# Mutations in an antibody Fv against the SmpA/OmlA domain-containing protein of Rhodospirillaceae

The target is a lipoprotein SmpA/OmlA domain-containing protein from Rhodospirillaceae.

Target sequence: MRMEQFKTLTPDDVVGLLGSPSAVTLRGMATIWEYRGKACTFYISFYPEIPGDKLRVLGVEIDGGIAETLCLNRLRESGRPHGR

Starting design, VH and VL: VH: QVQLVESGGGVAQPGRSLRLSCAASGFTFSVWDMHWVRQAPGKGLEWVAGIEPFSGDTYYTDSVKGRFTISRDNSRSTLYLDINSLRAEDTAVYYCARAVYTGGNLYFDLWGLGTLVTVSS VL: DIQVTQSPSSLSAFVGDRVTITCRASQGIGNNLNWYQQKPGRAPKLLISSASNLQRGVPSRFTASGSGTHFTLTISSLQPEDFATYYCQQANDDGTVAFGGGTKVDIK

The two are predicted to dock like this:
């Protein structure tokens, strides 16, 4: 899984992939979702699409010292019924 | 409008094959986990198979392994179930469902109307 | 793999009755249990996710609780439209999914 695949997704699409965010912040017109993992944090910026004000992913960023695909795969695994 | 529509059910003889289709609309199909769940007449729900969006990893209930193949065509927003070597016990309504993974859980938040497969001797 | 067992398999109750349905997991699953309603001739509908989270549009008379191995779904005042079969469901580590056997609720 790569960050580019999140572009233009809706909040529902992101919930389907990663579950509920760890935090939600409003910053101007952006709604920022944060997914905190053990070794990385993934940030998703949603902006309103015109017309209709439907939120779409416009920006994505990973903070942490591990590879993008490893970060995203770990975040998805933590939302799955693994690791019992 | 968010929906799933199954098709391809019908009457088949034992040992024959069928392809079920599930057309998705109103959401980004290519990023969702998709599943098939069946229900024999008068019986409970039985999960059949699932397919992940990016990895394409597939999962099957034991009774269908080696006979059923789940697949997807993201360009057509369509999920498939290829049912081979049909048996009488495969007679059921087959539902298409999309899954949400969150906090170690998996649940089906959207279901199709189902398509009936009848295997008659 | 973890199995889930529902009880009772069926029940009948009067309109206005309080009804409780139980689901037991063979091993601890935290709060990772979901509930579905299925009316005759229709597809299942998600009622409750993650043990207690009521889905949008589900009447407030539906509540659920539990963790670990013991889970309940309660209808505080049974209505005629609640005639249905109810299923619990969980998912295993290996990617497989298990449904309970179902509980058929009939209105007297």
């Amino acid at each position: 899984m790569r960050m580019e695949q999140f572009k233009t997704l809706t909040p529902d699409d992101v919930v389907g992939l990663l579950g509920s965010p760890s935090a939600v912040t409003l910053r101007g017109m952006a709604t920022i979702w944060e997914y905190r993992g053990k070794a990385c944090t993934f940030y998703i910026s949603f902006y309103p699409e015109i017309p209709g004000d439907k939120l779409r992913v416009l920006g994505v960023e990973i903070d942490g010292g591990i590879a993008e695909t490893l970060c995203l795969n770990r975040l998805r695994e933590s939302g799955r019924p693994h690791g019992r | 409008q968010v929906q799933l529509v199954e098709s391809g059910g019908g009457v088949a003889q034992p040992g024959r094959s069928l392809r079920l289709s599930c057309a998705a609309s109103g959401f980004t199909f290519s990023v969702w986990d998709m599943h098939w769940v069946r229900q024999a007449p008068g019986k409970g729900l039985e999960w059949v198979a699932g397919i992940e969006p990016f990895s394409g990893d597939t999962y099957y209930t034991d009774s269908v392994k080696g006979r059923f193949t789940i697949s997807r065509d993201n360009s057509r927003s369509t999920l498939y179930l290829d049912i081979n070597s049909l048996r009488a016990e495969d007679t059921a309504v087959y539902y298409c469902a999309r899954a949400v993974y969150t906090g170690g859980n998996l649940y089906f938040d959207l279901w199709g109307l189902g398509t009936l497969v009848t295997v008659s001797s | 793999d973890i199995q889930v067992t529902q009880s009772p398999s069926s029940l009948s109750a009067f309109v206005g009755d309080r009804v409780t349905i139980t689901c037991r997991a063979s091993q601890g699953i935290g709060n990772n249990l979901n509930w579905y309603q299925q009316k005759p001739g229709r597809a299942p509908k998600l009622l409750i996710s993650s043990a207690s989270n009521l889905q949008r549009g589900v009447p407030s008379r539906f509540t659920a609780s539990g963790s670990g191995t013991h889970f309940t779904l309660t209808i505080s005042s049974l209505q005629p439209e609640d005639f249905a079969t109810y299923y619990c469901q969980q998912a295993n580590d290996d990617g497989t999914v298990a449904f309970g056997g179902g509980t058929k609720v009939d209105i007297k």

Every structure and every outcome below was computed; none of it has been tested at the bench.

## VL Ile29Trp

The first design carried a single mutation in CDR-L1, VL Ile29Trp (residues are numbered sequentially along each chain). Its predicted affinity was much higher than that of the starting design, so it became the reference. The contacts do not explain why. Neither Ile29 nor Trp29 had a steady contact with the target, and two contacts elsewhere disappeared: VH Phe54 no longer sat against target Gln5, and VH Tyr101 lost a backbone-to-backbone hydrogen bond with target Gly19. Any benefit was presumably indirect.

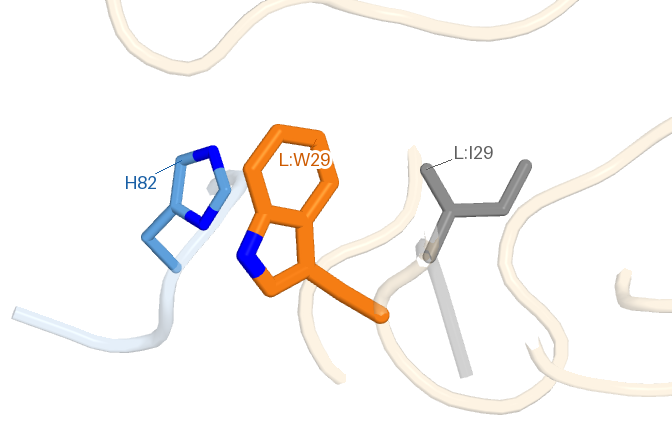
VL Ile29Trp near target His82, with the old binder laid onto the new pose; the old side chain is gray, the new one orange and the target's residues blue. Only one of the repeated predictions is pictured each time, with dashes for its possible hydrogen bonds; the text follows the consensus of the predictions, so the two can differ.

## VH Asp33Ile/Asn105Gln

This design changed CDR-H1 and CDR-H3 together, and the pair was predicted to be strongly deleterious. The reference stayed as it was. In it, VH Asp33 formed salt bridges with target Arg76 and Arg80, while VH Asn105 made only slight contact with target Gly79. With both mutations in place, the model could not settle on a reliable binding arrangement. A likely reason is that isoleucine has no charge to offer two arginines, although the design does not separate Asp33Ile from Asn105Gln.

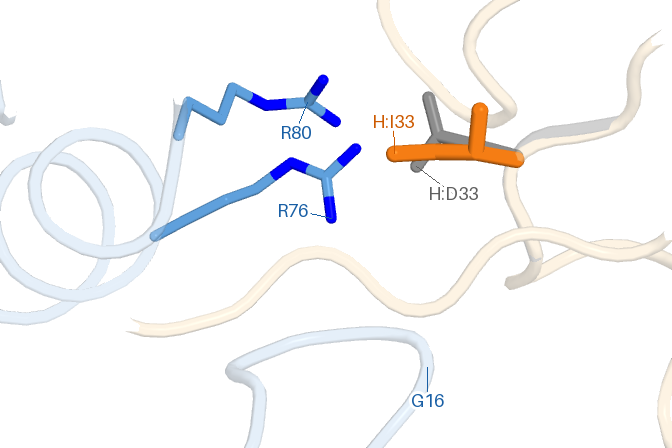
VH Asp33Ile near target Gly16, Arg76 and Arg80, with the variant laid onto the earlier design's pose.

## VH Val31Phe

VH Val31Phe, a lone mutation in CDR-H1, was expected to reduce affinity greatly, and it was not carried forward. Val31 rested against target Asp13 and Leu17. With phenylalanine there, the predicted complex lost its well-defined pose. Since this was the only change, the loss can be assigned to it. Phenylalanine is much larger than valine, so the space beside Asp13 and Leu17 may be too tight for it.

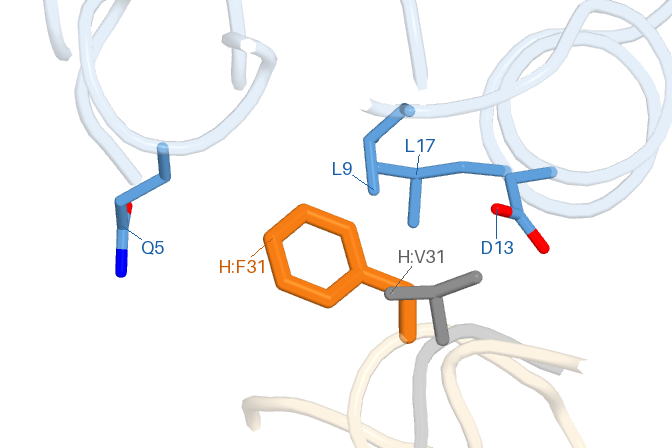
VH Val31Phe near target Gln5, Leu9, Asp13 and Leu17.

## VH Thr102Leu

Predicted affinity was much lower for VH Thr102Leu, a single mutation in CDR-H3, and the reference did not change. Thr102 had several roles: its side chain hydrogen-bonded to the backbone of target Ser20, it sat against target Gly19, and its backbone paired with that of target Gly79. The leucine variant gave no dependable pose. Leucine is similar in bulk but has no hydroxyl, so the lost side-chain hydrogen bond is a plausible cause.

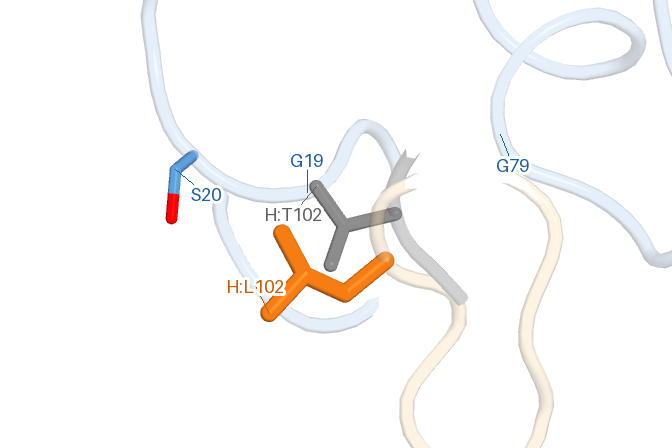
VH Thr102Leu near target Gly19, Ser20 and Gly79.

## VH Phe54Leu/Tyr59Lys

Two CDR-H2 mutations were made together here, and the pair was predicted to be beneficial; this design became the new reference. Leu54 kept the contacts Phe54 had made with target Met1 and Leu17. Position 59 had no steady target contact as either tyrosine or lysine. Leucine may simply be enough to cover this small hydrophobic patch, but the contacts hardly changed and do not show which mutation helped.

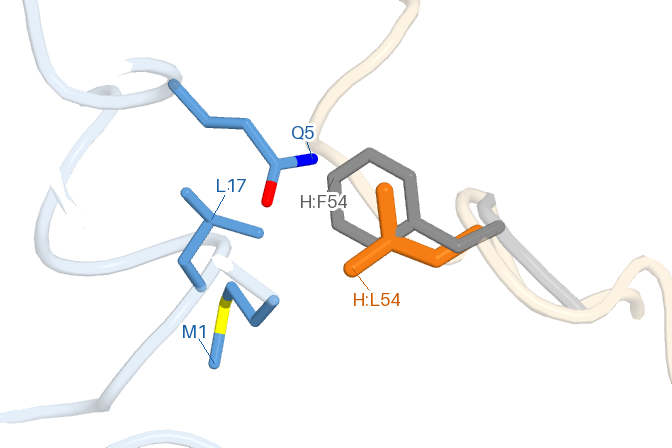
VH Phe54Leu near target Met1, Gln5 and Leu17.

## VH Phe27Tyr/VH Asp33Ser/VL Ala91Pro

This design combined two CDR-H1 mutations with one in CDR-L3. It was expected to reduce affinity greatly and was dropped. VH Tyr27 made the same faint contact with target Asp13 as Phe27 had. VL Pro91 sat more firmly against target Pro81 than Ala91 did, and VH Trp32 gained a contact with target Val15. At position 33, however, the salt bridges to target Arg76 and Arg80 gave way to light contact. Serine is polar but uncharged, so this loss is the likeliest explanation, though the three mutations were not tested apart.

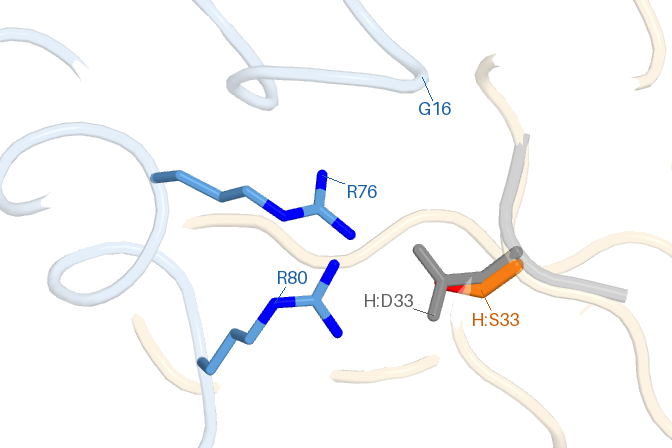
VH Asp33Ser near target Gly16, Arg76 and Arg80.

## VL Trp29Ile/Ala91Val/Asp93Ile

Three light-chain mutations, one of which returned position 29 to its original isoleucine, gave a higher predicted affinity, and the design replaced the reference. Position 29 again had no steady target contact. In CDR-L3, Ala91 had only grazed target Pro81; Val91 sat firmly against it, and its backbone hydrogen-bonded to target Arg84. Asp93 had lightly touched target Pro81 and His82, whereas Ile93 rested squarely on His82. VH Gly103 also gained a backbone pairing with target Gly79. Larger hydrophobic side chains probably suit this edge of the target, but the gain belongs to the set.

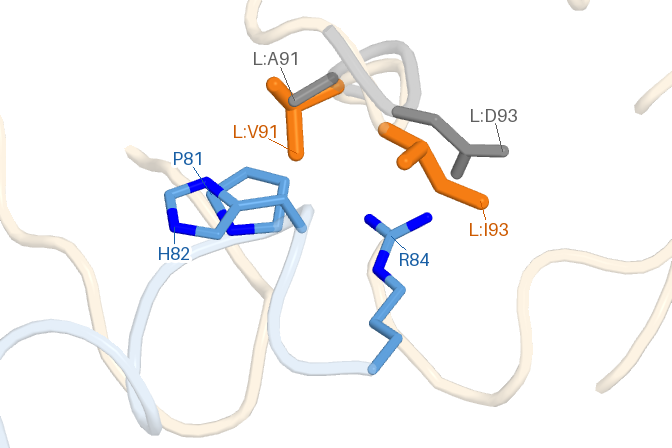
VL Asp93Ile and Ala91Val near target Pro81, His82 and Arg84.

## VH Glu52Arg/Tyr101Leu/Gly103Asp

Altering CDR-H2 and CDR-H3 at these three positions was predicted to be strongly deleterious, and the reference was kept. Glu52 had formed salt bridges with target Arg76 and Arg80, despite lying close to the like-charged target Glu77. Tyr101 had covered target Arg80 and Pro81, and Gly103 had paired through its backbone with target Gly79. None of these contacts could be placed reliably in the variant. Arg52 would set a positive charge against two target arginines, a probable source of repulsion, but the other two mutations may have contributed.

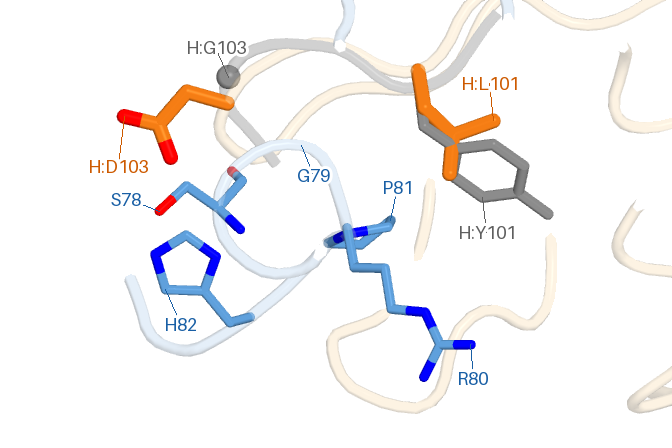
VH Tyr101Leu and Gly103Asp near target Ser78, Gly79, Arg80, Pro81 and His82.

## VH Tyr101Phe/VL Val91Ala/VL Ile93Phe

Predicted affinity fell far below the reference for this combination, which was set aside. Phe101 still lay against target Arg80 and Pro81, and Phe93 still covered target His82. Ala91 kept only light contact with target Pro81 and lost the backbone hydrogen bond to target Arg84. Away from the mutated positions, VH Glu52 lost its salt bridge with target Arg76. Alanine's smaller side chain may fill the space by Pro81 less well, yet that seems a modest change for so large a drop, and the design does not resolve the cause.

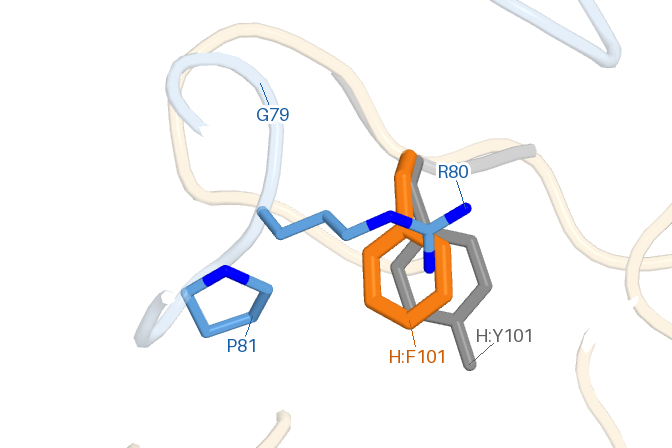
VH Tyr101Phe near target Gly79, Arg80 and Pro81.

## VH Tyr101Gln/Thr102Ile

These neighbouring CDR-H3 mutations were expected to reduce affinity greatly, so the reference stood. Tyr101 had lain against target Arg80 and Pro81. Thr102 had contacted target Gly19, hydrogen-bonded through its side chain to the backbone of target Ser20, and paired with the backbone of target Gly79. The variant's pose was too uncertain to show what replaced these contacts. Isoleucine, like leucine, lacks threonine's hydroxyl, which fits the result for Thr102Leu, but Tyr101Gln could also have done harm.

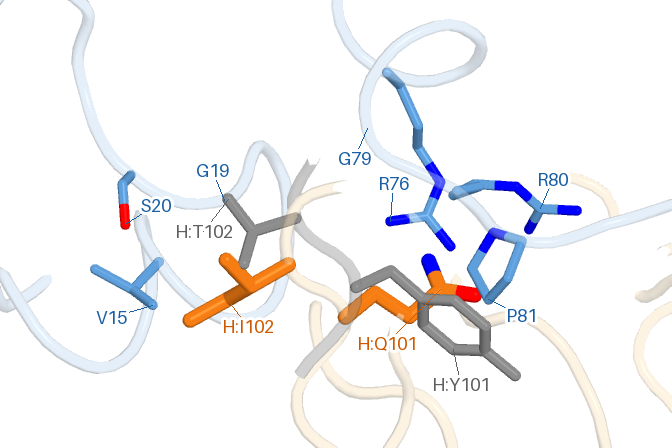
VH Tyr101Gln and Thr102Ile near target Val15, Gly19, Ser20, Arg76, Gly79, Arg80 and Pro81.

## VH Trp32Tyr/Leu54Phe/Thr102Ile

With one mutation in each heavy-chain CDR, this design was predicted to be strongly deleterious and was not adopted. Trp32 had sat against target Asp12, Asp13 and Gly16 and hydrogen-bonded to Asp13. Leu54 had covered target Met1 and Leu17, and Thr102 had its contacts with target Gly19, Ser20 and Gly79. No trustworthy pose emerged. The missing threonine hydroxyl is again a reasonable suspect, while the separate effects of Trp32Tyr and of restoring Phe54 remain unknown.

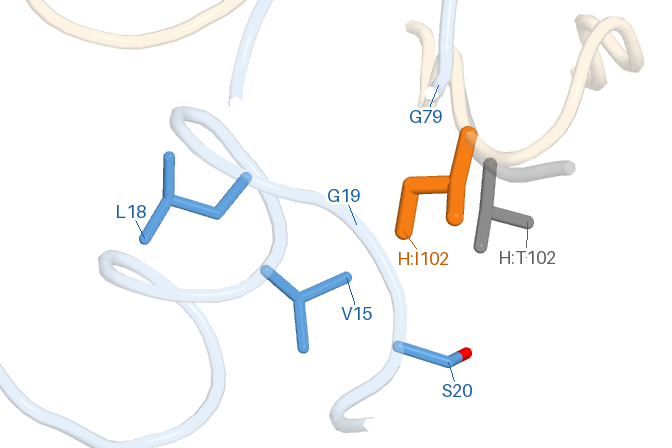
VH Thr102Ile near target Val15, Leu18, Gly19, Ser20 and Gly79, with the variant laid onto the earlier design's pose.

## VH Thr28Ser

VH Thr28Ser, a single mutation in CDR-H1, was predicted to be neutral, and the reference was retained. Thr28 had touched target Leu9 and Asp13, with hydrogen bonds to Asp13 that included one from its backbone. Ser28 kept everything at Asp13 and lost only the contact with Leu9. Serine retains the hydroxyl but lacks threonine's methyl group, which suggests that the methyl contributes little here.

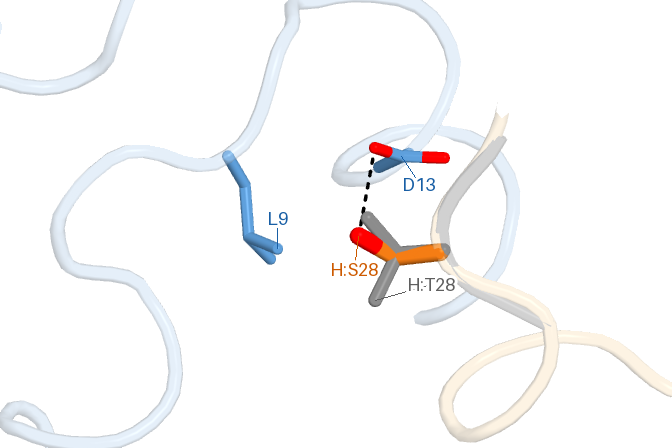
VH Thr28Ser near target Leu9 and Asp13.

## VH Phe27Leu/Val31Gln

Together, these CDR-H1 mutations were expected to reduce affinity greatly, and the reference remained in place. Phe27 had only brushed target Asp13, while Val31 had rested on target Asp13 and Leu17. Neither new side chain could be positioned with confidence. Glutamine is larger and more polar than valine, so it probably suits the contact with Leu17 poorly. Phe27Leu cannot be excluded as a contributor.

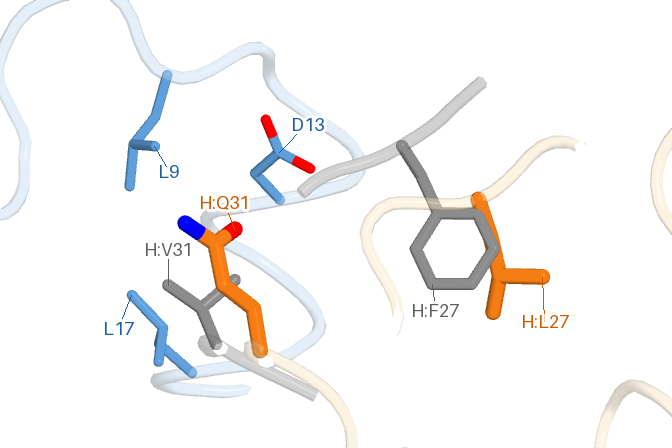
VH Val31Gln and Phe27Leu near target Leu9, Asp13 and Leu17.

## VH Thr28Ala/VH Gly104Ser/VL Ile93Tyr

Predicted affinity was much lower with these three mutations, and the design was discarded. Ala28 kept its backbone hydrogen bond to target Asp13 but lost the side-chain one, along with the contact to target Leu9. Ser104 kept its backbone pairing with target Gly79 but not its backbone hydrogen bond to target Arg84. Tyr93 stayed on target His82 and gained a backbone pairing with target Gly83. Elsewhere, VH Leu54 gained contact with target Arg76, VL Val91 lost its backbone hydrogen bond to Arg84, and VH Glu52 lost its salt bridges to both Arg76 and Arg80. That lost charge pairing may account for much of the drop, but which mutation caused it is unclear.

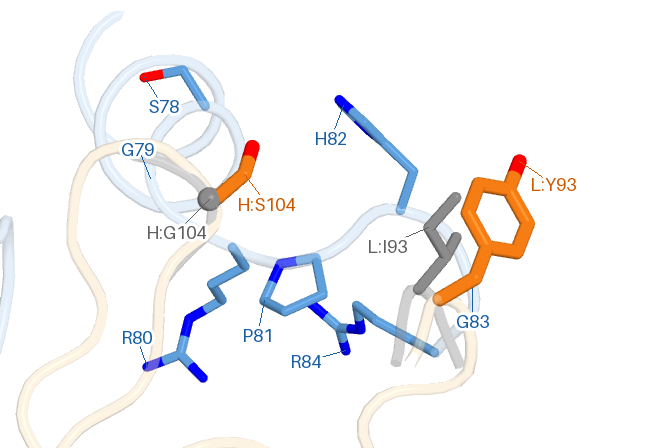
VH Gly104Ser and VL Ile93Tyr near target Ser78, Gly79, Arg80, Pro81, His82, Gly83 and Arg84.

## VH Asp33Glu/VH Tyr101Met/VL Val91Pro

This combination was predicted to be strongly deleterious, leaving the reference unchanged. It replaced the Asp33 that bridged target Arg76 and Arg80, the Tyr101 that covered target Arg80 and Pro81, and the Val91 that contacted target Pro81 and hydrogen-bonded through its backbone to target Arg84. The pose could not be modelled with confidence. Glutamate keeps the negative charge but is longer than aspartate, so charge alone may not be enough at position 33. The other two mutations leave that uncertain.

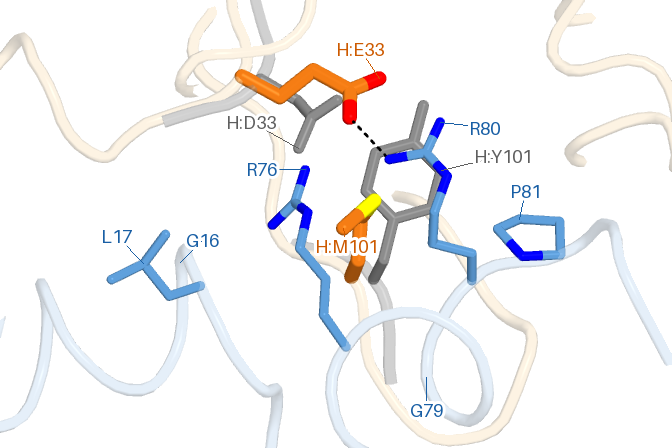
VH Tyr101Met and Asp33Glu near target Gly16, Leu17, Arg76, Gly79, Arg80 and Pro81.

## The best design

The best design was the one that introduced VL Val91 and Ile93. It differs from the start by VH Phe54Leu/Tyr59Lys and VL Ala91Val/Asp93Ile, with VL Ile29 restored, and its predicted affinity is much higher than that of the starting design.

Final design, VH and VL: VH: QVQLVESGGGVAQPGRSLRLSCAASGFTFSVWDMHWVRQAPGKGLEWVAGIEPLSGDTKYTDSVKGRFTISRDNSRSTLYLDINSLRAEDTAVYYCARAVYTGGNLYFDLWGLGTLVTVSS VL: DIQVTQSPSSLSAFVGDRVTITCRASQGIGNNLNWYQQKPGRAPKLLISSASNLQRGVPSRFTASGSGTHFTLTISSLQPEDFATYYCQQVNIDGTVAFGGGTKVDIK

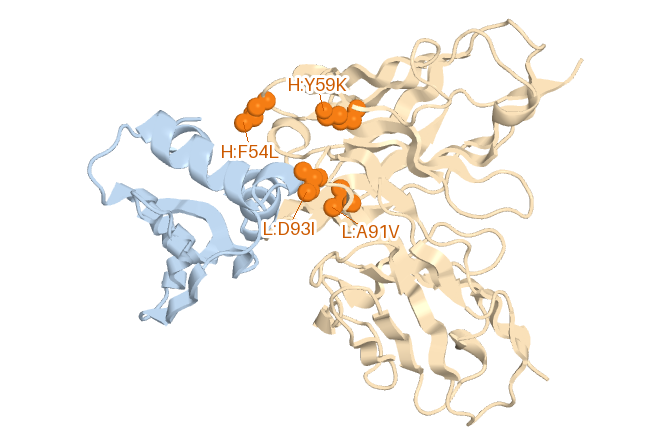
The whole final complex, with the target pale blue, the binder pale orange and the side chains that differ from the start shown as orange spheres.

## What this target wants from a binder

The predictions favor acidic side chains facing target Arg76 and Arg80: aspartate at VH 33 and glutamate at VH 52. Isoleucine, serine and glutamate at 33, and arginine at 52, all appeared in much weaker designs, though always alongside other mutations.

The clearest single-mutation evidence concerns VH 102 and VH 31. Position 102 favors threonine, whose hydroxyl reaches the backbone of target Ser20; greasy replacements are best avoided. Position 31 favors compact valine over phenylalanine, and probably over glutamine. At VH 28, serine serves as well as threonine.

Tyrosine at VH 101, tryptophan at VH 32 and glycine at VH 103 and 104 are best kept, since every design that changed them fared much worse, although none tested them alone. Leucine at VH 54 covers target Met1 and Leu17, but it arrived with Lys59.

In VL, valine at 91 and isoleucine at 93 suit target Pro81 and His82, with their shares of the gain unresolved. Position 29 is an open question: tryptophan helped on its own, yet a later gain came with isoleucine restored.